Engineer: The target is DNA 3'-5' helicase II from Pseudomonadota: MLKVNYRNTAQILRFARKFAADVIGAPGVCAGDESAILMPEDGGRDGVEPVVRQCVSHDGEAHAIAEWLLGRKAAGYQWGQMAVLYPRHYIGGLFEKILAKSGIPVDVVKSHGNRVETERDAVRFLSMHNAKGLEFPCAAIGGLGELKKAEDIEDDIRLTYVAITRATHEAFITYSNMSELVGRLVV

The starting design is a 94-residue minibinder: SSREVLADVMREMAANGVFGNLDNSFNRFFYDMYKLFFGDVDDITNITEDDDDFNEEYFAEFLEDVRDNGYYEDLRRVLDEETYRRFVRLIREA

Computed backbone of the complex, before any changes:
């Protein structure tokens, strides 16, 4: 029995599936419900295409993310409906420093279960590794060029798939250095 | 200390024009890390105790990424031999 996902836009689901097609289609991946959300056809609500932005540096990624988040605020989203996801805590630290200079309120999620600060209207900052089970109307994913596992790119692909699908309405994806993983974003 | 080694690395990169030429990825990455670890210090010689506590967790992750990005040729080009050896030792131990 196939599950139809109505929580994400069709564009986000299609993008994430294209990104991870080789991995989520593998025999071991297709066996688990949590590994893939299978849709018989165009499921999900209609929305906008995920944006992929190449930047020249992590600093540039932070400025692009800040600009995008300010645009989402102007479009009517609350800060607390937005997240920034990253593969490394130090990248999140750099992003936080730069976003603070733009006047964007930030709440760093230290680990799962730190959602007790949800009443504060601030952009959620968290590692991609801590994003499973959470959902955000708007999610930015940055620093992907630094997501790497020397011997198992499939785990990085699955992690990135999970991160992309945390976005229910709009996704913004940045990178500033090329990798095999990032190469899948631009094909 | 790890902070002293990184401070020496950043001073030598600045002296060798690394932060004045941001048209390659190595220079941009280390300039970003300078901003992360040493903040808004306008003069790199003033990075002693100006800022917040040195974040050891960030530093460990940063070293892993330096190792995996394979920056050794760039590091050797821009660092004095002594500073290079000290920094590479930290990278290996990360």
């Amino acid at each position: 029995m196939l599950k139809v996902n109505y929580r994400n836009t069709a564009q986000i689901l299609r993008f994430a599936r294209k990104f991870a097609a080789d991995v989520i289609g593998a025999p071991g991946v297709c066996a688990g419900d949590e590994s893939a959300i299978l849709m018989p056809e165009d499921g999900g609500r209609d929305g906008v295409e995920p944006v992929v932005r190449q930047c020249v540096s992590h600093d540039g990624e932070a400025h692009a993310i800040a600009e995008w988040l300010l645009g989402r605020k102007a479009a009517g989203y609350q800060w607390g409906q937005m997240a920034v996801l990253y593969p490394r805590h130090y990248i999140g630290g750099l992003f936080e420093k730069i976003l603070a200079k733009s006047g964007i309120p930030v709440d760093v999620v230290k680990s799962h279960g730190n959602r007790v600060e949800t009443e504060r209207d601030a952009v959620r900052f968290l590692s991609m590794h801590n994003a499973k089970g959470l959902e955000f109307p708007c999610a930015a994913i940055g620093g992907l060029g630094e997501l790497k596992k020397a011997e198992d790119i499939e785990d990085d692909i699955r992690l990135t798939y999970v991160a992309i699908t945390r976005a229910t309405h709009e996704a913004f994806i940045t990178y500033s250095n090329m990798s095999e993983l990032v190469g899948r974003l631009v094909v | 200390s790890s902070r002293e080694v990184l401070a020496d690395v950043m001073r030598e990169m600045a002296a060798n024009g690394v932060f004045g030429n941001l048209d390659n990825s190595f220079n941009r990455f280390f300039y970003d890390m300078y901003k992360l670890f040493f903040g808004d210090v306008d003069d790199i010689t003033n990075i002693t105790e100006d800022d917040d506590d040195f974040n050891e967790e960030y530093f460990a992750e940063f070293l892993e990424d330096v190792r995996d990005n394979g920056y050794y040729e760039d590091l050797r080009r821009v660092l004095d031999e002594e500073t290079y050896r000290r920094f590479v030792r930290l990278i290996r131990e990360a």

How does it sit?

Analyst: All structures and binding effects here are computed, not measured. The binder's second and third helices surround target Tyr90. Helix 2 also runs along target Val56 to Asp59 and reaches Leu94 and Lys97, while helix 3 meets target Arg88 and His89.

Engineer: The first candidate is D65Q. What does that replace?

Analyst: Binder Asp65 forms a salt bridge with target Arg88 and hydrogen-bonds to Tyr90, though it lies near the like-charged Glu146. With glutamine, predicted binding is greatly reduced. Gln65 hydrogen-bonds to target Glu146 but loses both original bonds, which probably outweighs any relief from repulsion.

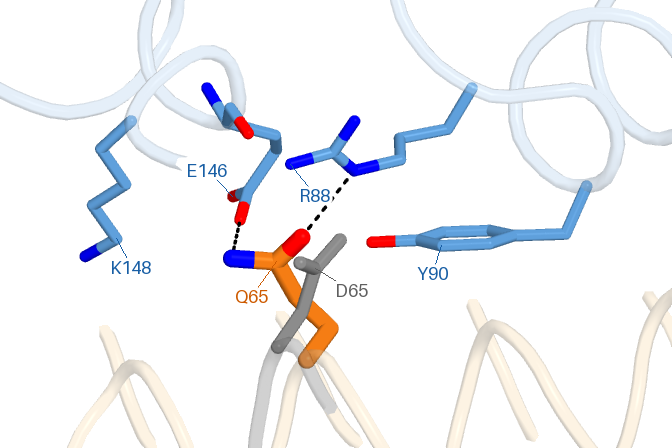
D65Q near target Arg88, Tyr90 and Glu146, with the old side chain gray, the new one orange and target residues blue. In every panel, a dashed line is a polar contact in that particular model; the text follows the consensus of the predictions, so the two can differ.

Engineer: What about L36Y/E61T/D65Y?

Analyst: Besides Asp65, this replaces binder Leu36, resting against target Tyr90, Gly93 and Leu94, and binder Glu61, which hydrogen-bonds to the backbone of target His89 and Tyr90. The modelled interaction gets much weaker. No reliable placement emerges, and the blame cannot be divided among the mutations.

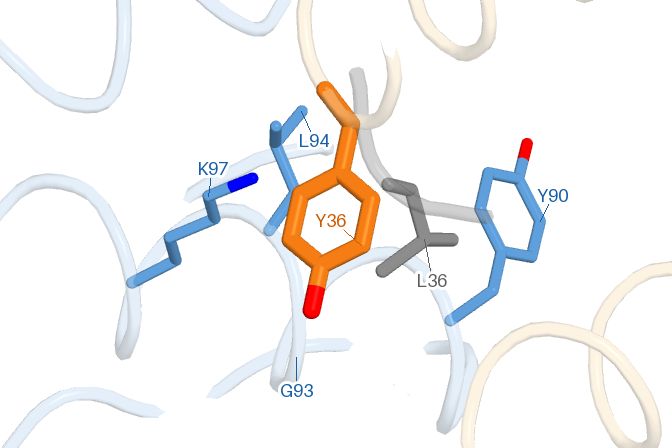
L36Y beside target Tyr90, Gly93, Leu94 and Lys97.

Engineer: And R28N?

Analyst: Binder Arg28 hydrogen-bonds to the backbone of target Val56 and touches Ser57. Predicted binding is improved, making this the best design so far. Asn28 keeps only the Ser57 contact, so the contacts don't explain the gain.

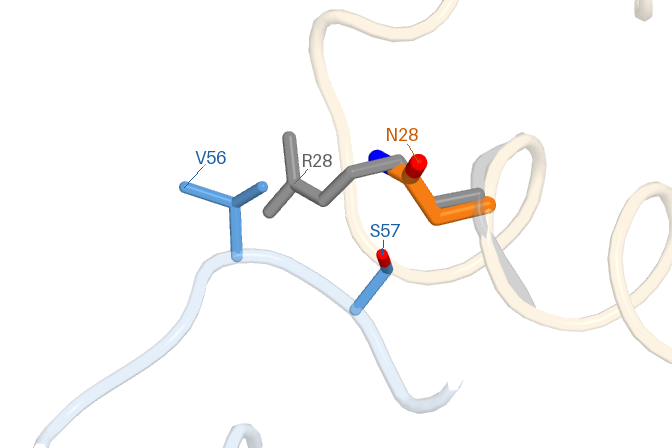
R28N beside target Val56 and Ser57.

Engineer: On top of that, what does D32T/K35L do?

Analyst: Binder Asp32 hydrogen-bonds to the backbone of target His58 and Asp59, close to the latter's negative charge, while binder Lys35 pairs with that charge. The modelled interaction gets stronger, and both mutations are carried forward. Thr32 hydrogen-bonds to target His58, Leu35 lies against target Asp59 and Leu94, and binder Asn28 gains a bond to the His58 backbone. Removing repulsion and adding nonpolar contact may both help.

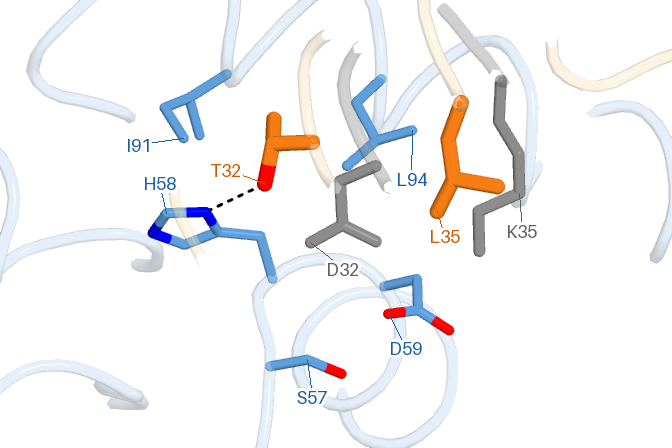
D32T/K35L near target His58, Asp59 and Leu94.

Engineer: How does T32Y/Y71Q fare?

Analyst: Binder Thr32 sits against target His58 and Leu94, whereas binder Tyr71 only grazes target Lys148. Predicted binding is sharply reduced, with no dependable bound arrangement. Tyrosine may be too bulky at 32, though neither mutation is isolated.

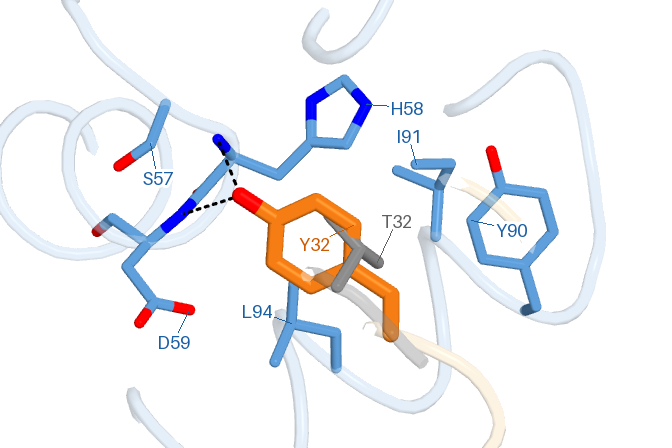
T32Y among target His58, Asp59, Tyr90 and Leu94.

Engineer: What happens with N28T/F29V/T32L?

Analyst: Binder Asn28 now hydrogen-bonds to target His58, Ser176 and Asn177. Binder Phe29 touches target Tyr90, and Thr32 bonds to target His58. The modelled interaction gets far weaker, and the binder's position becomes uncertain. Disrupting those hydrogen bonds is a plausible cause.

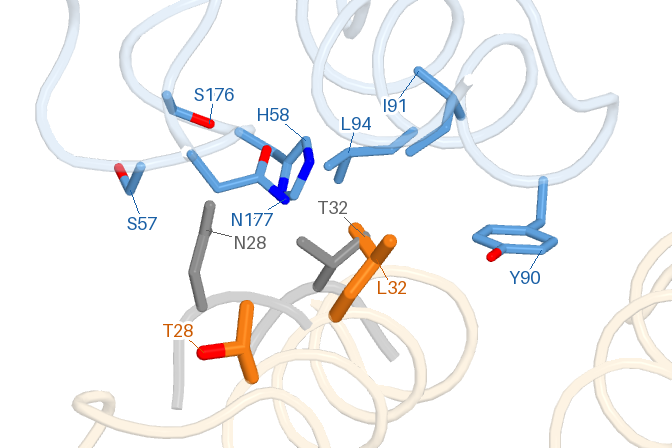
T32L and N28T near target His58, Leu94, Ser176 and Asn177.

Engineer: And E64Y?

Analyst: Binder Glu64 makes a salt bridge with target Arg88. Predicted binding is essentially unchanged, so glutamate stays. Tyr64 finds no lasting contact, suggesting the bridge is dispensable, perhaps because binder Asp65 also engages that arginine.

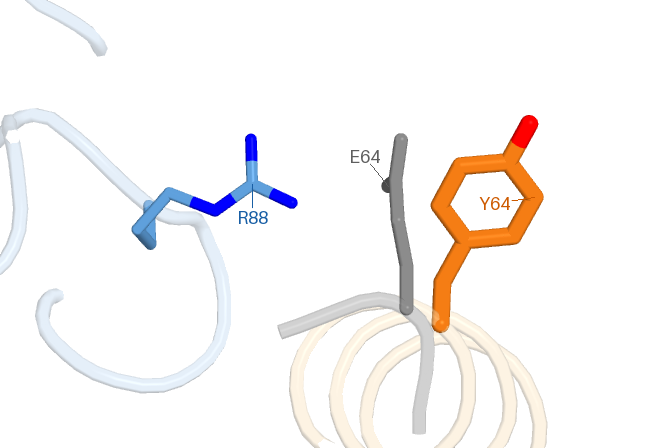
E64Y beside target Arg88.

Engineer: What about F29K/Y31R/L90V?

Analyst: Binder Phe29 leans on target Tyr90, Tyr31 brushes target Asp59, and binder Leu90 has no regular partner on the target. Predicted binding is improved, and this becomes the best design so far. Lys29 forms a salt bridge with target Glu146, and Arg31 another with target Asp59, while Val90 stays out of contact. Matching those acidic residues probably helps, but no single mutation can take the credit.

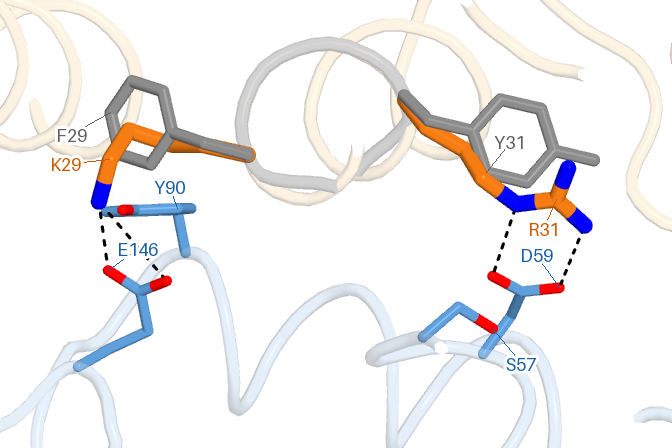
F29K and Y31R near target Asp59, Tyr90 and Glu146.

Engineer: From there, how does N28S/R31I/E64R do?

Analyst: It replaces binder Asn28, with its hydrogen bonds, and Arg31 and Glu64, paired with target Asp59 and Arg88 respectively. The modelled interaction gets much weaker. No trustworthy complex is predicted, so lost polar contacts are only a likely explanation.

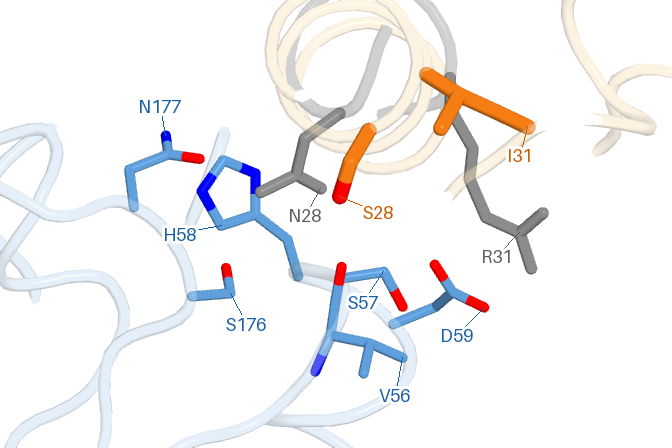
N28S and R31I, laid onto the earlier design's pose, near target His58, Asp59, Ser176 and Asn177.

Engineer: L35K restores the starting residue. What follows?

Analyst: Binder Leu35 touches target Asp59, and its backbone bonds to target Lys97. Predicted binding is greatly reduced. Lys35 touches Asp59 without recovering the salt bridge, and binder Leu22, Ser25 and Val41 lose contacts. With binder Arg31 already serving that acid, lysine may bring a charge with no partner.

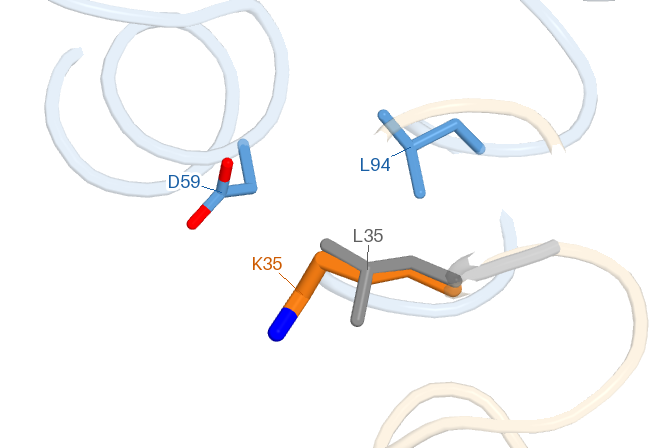
L35K beside target Asp59 and Leu94.

Engineer: And L6F?

Analyst: Binder Leu6, in helix 1, makes no consistent target contact. The modelled interaction holds about level, and leucine stays. Phenylalanine doesn't engage the target either.

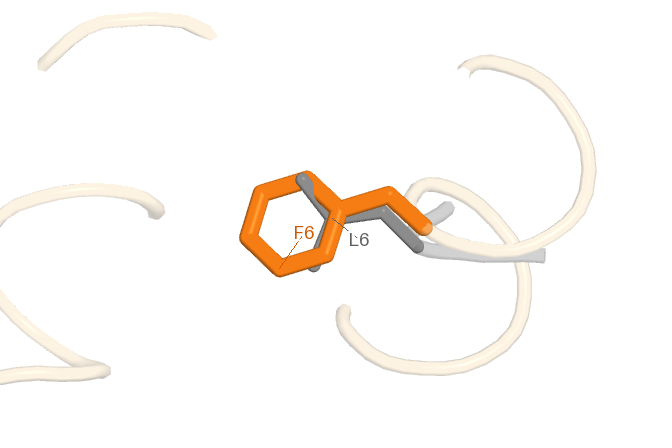
L6F, with no target residue close enough to draw.

Engineer: What does D23T/I91L do?

Analyst: Binder Asp23, in a loop, and binder Ile91, in helix 5, both lack a stable target partner. Predicted binding is about the same, so neither mutation is kept. The replacements also stay off the interface.

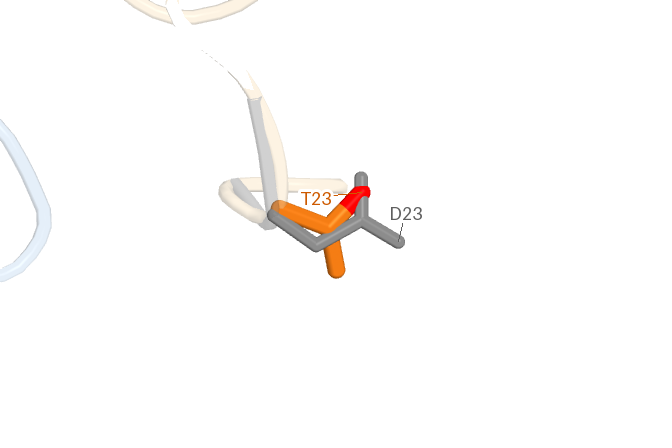
D23T, with no target residue near enough to show.

Engineer: How about E64Q?

Analyst: Binder Glu64 still pairs with target Arg88. Predicted binding is practically unchanged, and glutamate remains. Gln64 gives up the contact, again suggesting that this bridge adds little.

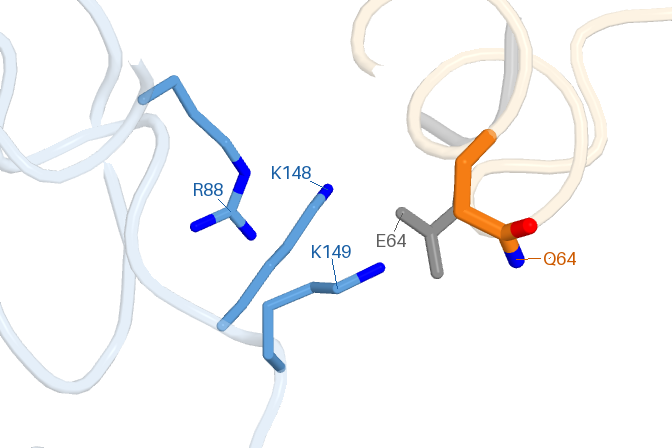
E64Q near target Arg88, Lys148 and Lys149.

Engineer: And K29R/L36D/V41I?

Analyst: Binder Lys29 pairs with target Glu146, Leu36 rests on target Tyr90 and Gly93, and Val41 nestles against target Lys97, Ile98 and Lys101. The modelled interaction gets far weaker, leaving no clear docking position. Putting aspartate into a nonpolar contact looks costly, though the other mutations may contribute.

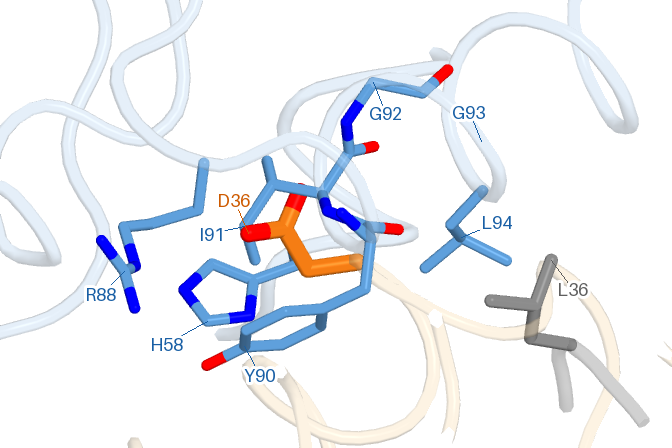
L36D, laid onto the earlier design's pose, near target Tyr90, Gly93 and Leu94.

Engineer: What comes of A60R/I91L?

Analyst: Neither binder Ala60, in helix 3, nor binder Ile91 holds a target contact. The modelled interaction is much the same, and the candidate is set aside. The new side chains find no partner there either.

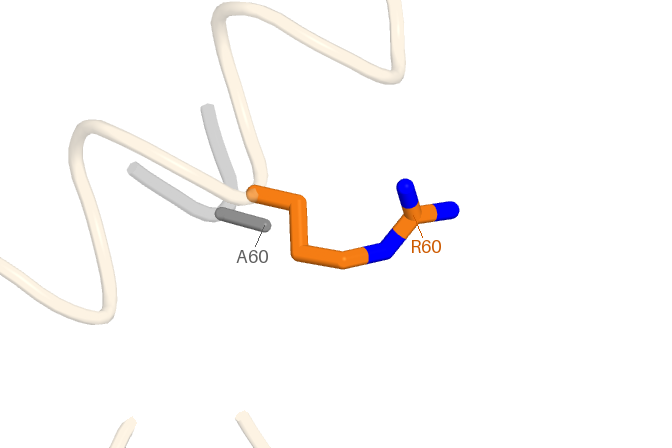
A60R, with no target residue within drawing range.

Engineer: And L22P/Y58F/E64R?

Analyst: Binder Leu22 touches target Val56 and Ser57, binder Tyr58 lies against target His89, Tyr90 and Gly93, and Glu64 pairs with target Arg88. Predicted binding is roughly unchanged, so the best design so far stands. Pro22 retains the Ser57 contact, Phe58 preserves the ring's contacts, and Arg64 makes no lasting one. The tyrosine hydroxyl seems unnecessary, and the tolerance of E64R here points toward N28S or R31I in that earlier loss.

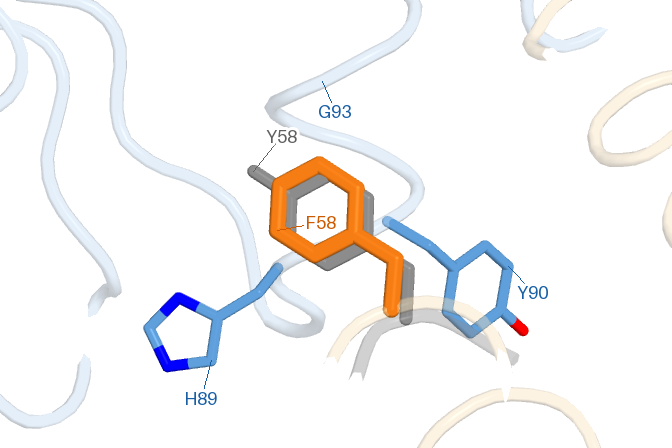
Y58F beside target His89, Tyr90 and Gly93.

Engineer: Which design is best overall?

Analyst: The one carrying R28N/F29K/Y31R/D32T/K35L/L90V, whose predicted binding is greatly improved over the start, with a confidently modelled interface. Its sequence is: SSREVLADVMREMAANGVFGNLDNSFNNKFRTMYLLFFGDVDDITNITEDDDDFNEEYFAEFLEDVRDNGYYEDLRRVLDEETYRRFVRVIREA

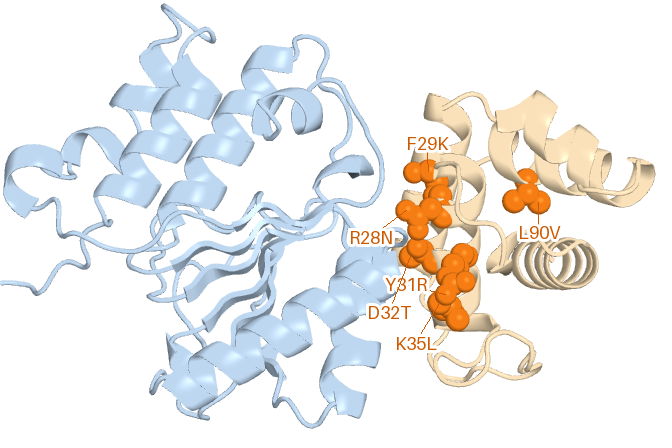
The whole final complex, with the target pale blue, the binder pale orange and side chains that differ from the start as orange spheres.

Engineer: What does this target want from a binder?

Analyst: The predictions favor nonpolar and aromatic side chains around target Tyr90, supplied by binder Met33, Leu36, Tyr58 and Phe62. Alongside them, binder Glu61 bonds to the target backbone, and binder Asp65 holds target Arg88 and Tyr90. On helix 2, they favor compact hydrogen-bonding residues, Asn28 and Thr32, facing target His58; positive Lys29 and Arg31 facing target Glu146 and Asp59; and leucine at 35.

They argue most directly against glutamine at binder position 65 and lysine at 35. Bulk at 32, charge or bulk at 36, and removing the polar contacts at 28, 31 or 61 also look unfavorable, though that evidence comes from combined mutations. The substitutions at binder positions 6, 23, 60 and 91 make little predicted difference, and even the salt bridge at 64 appears optional.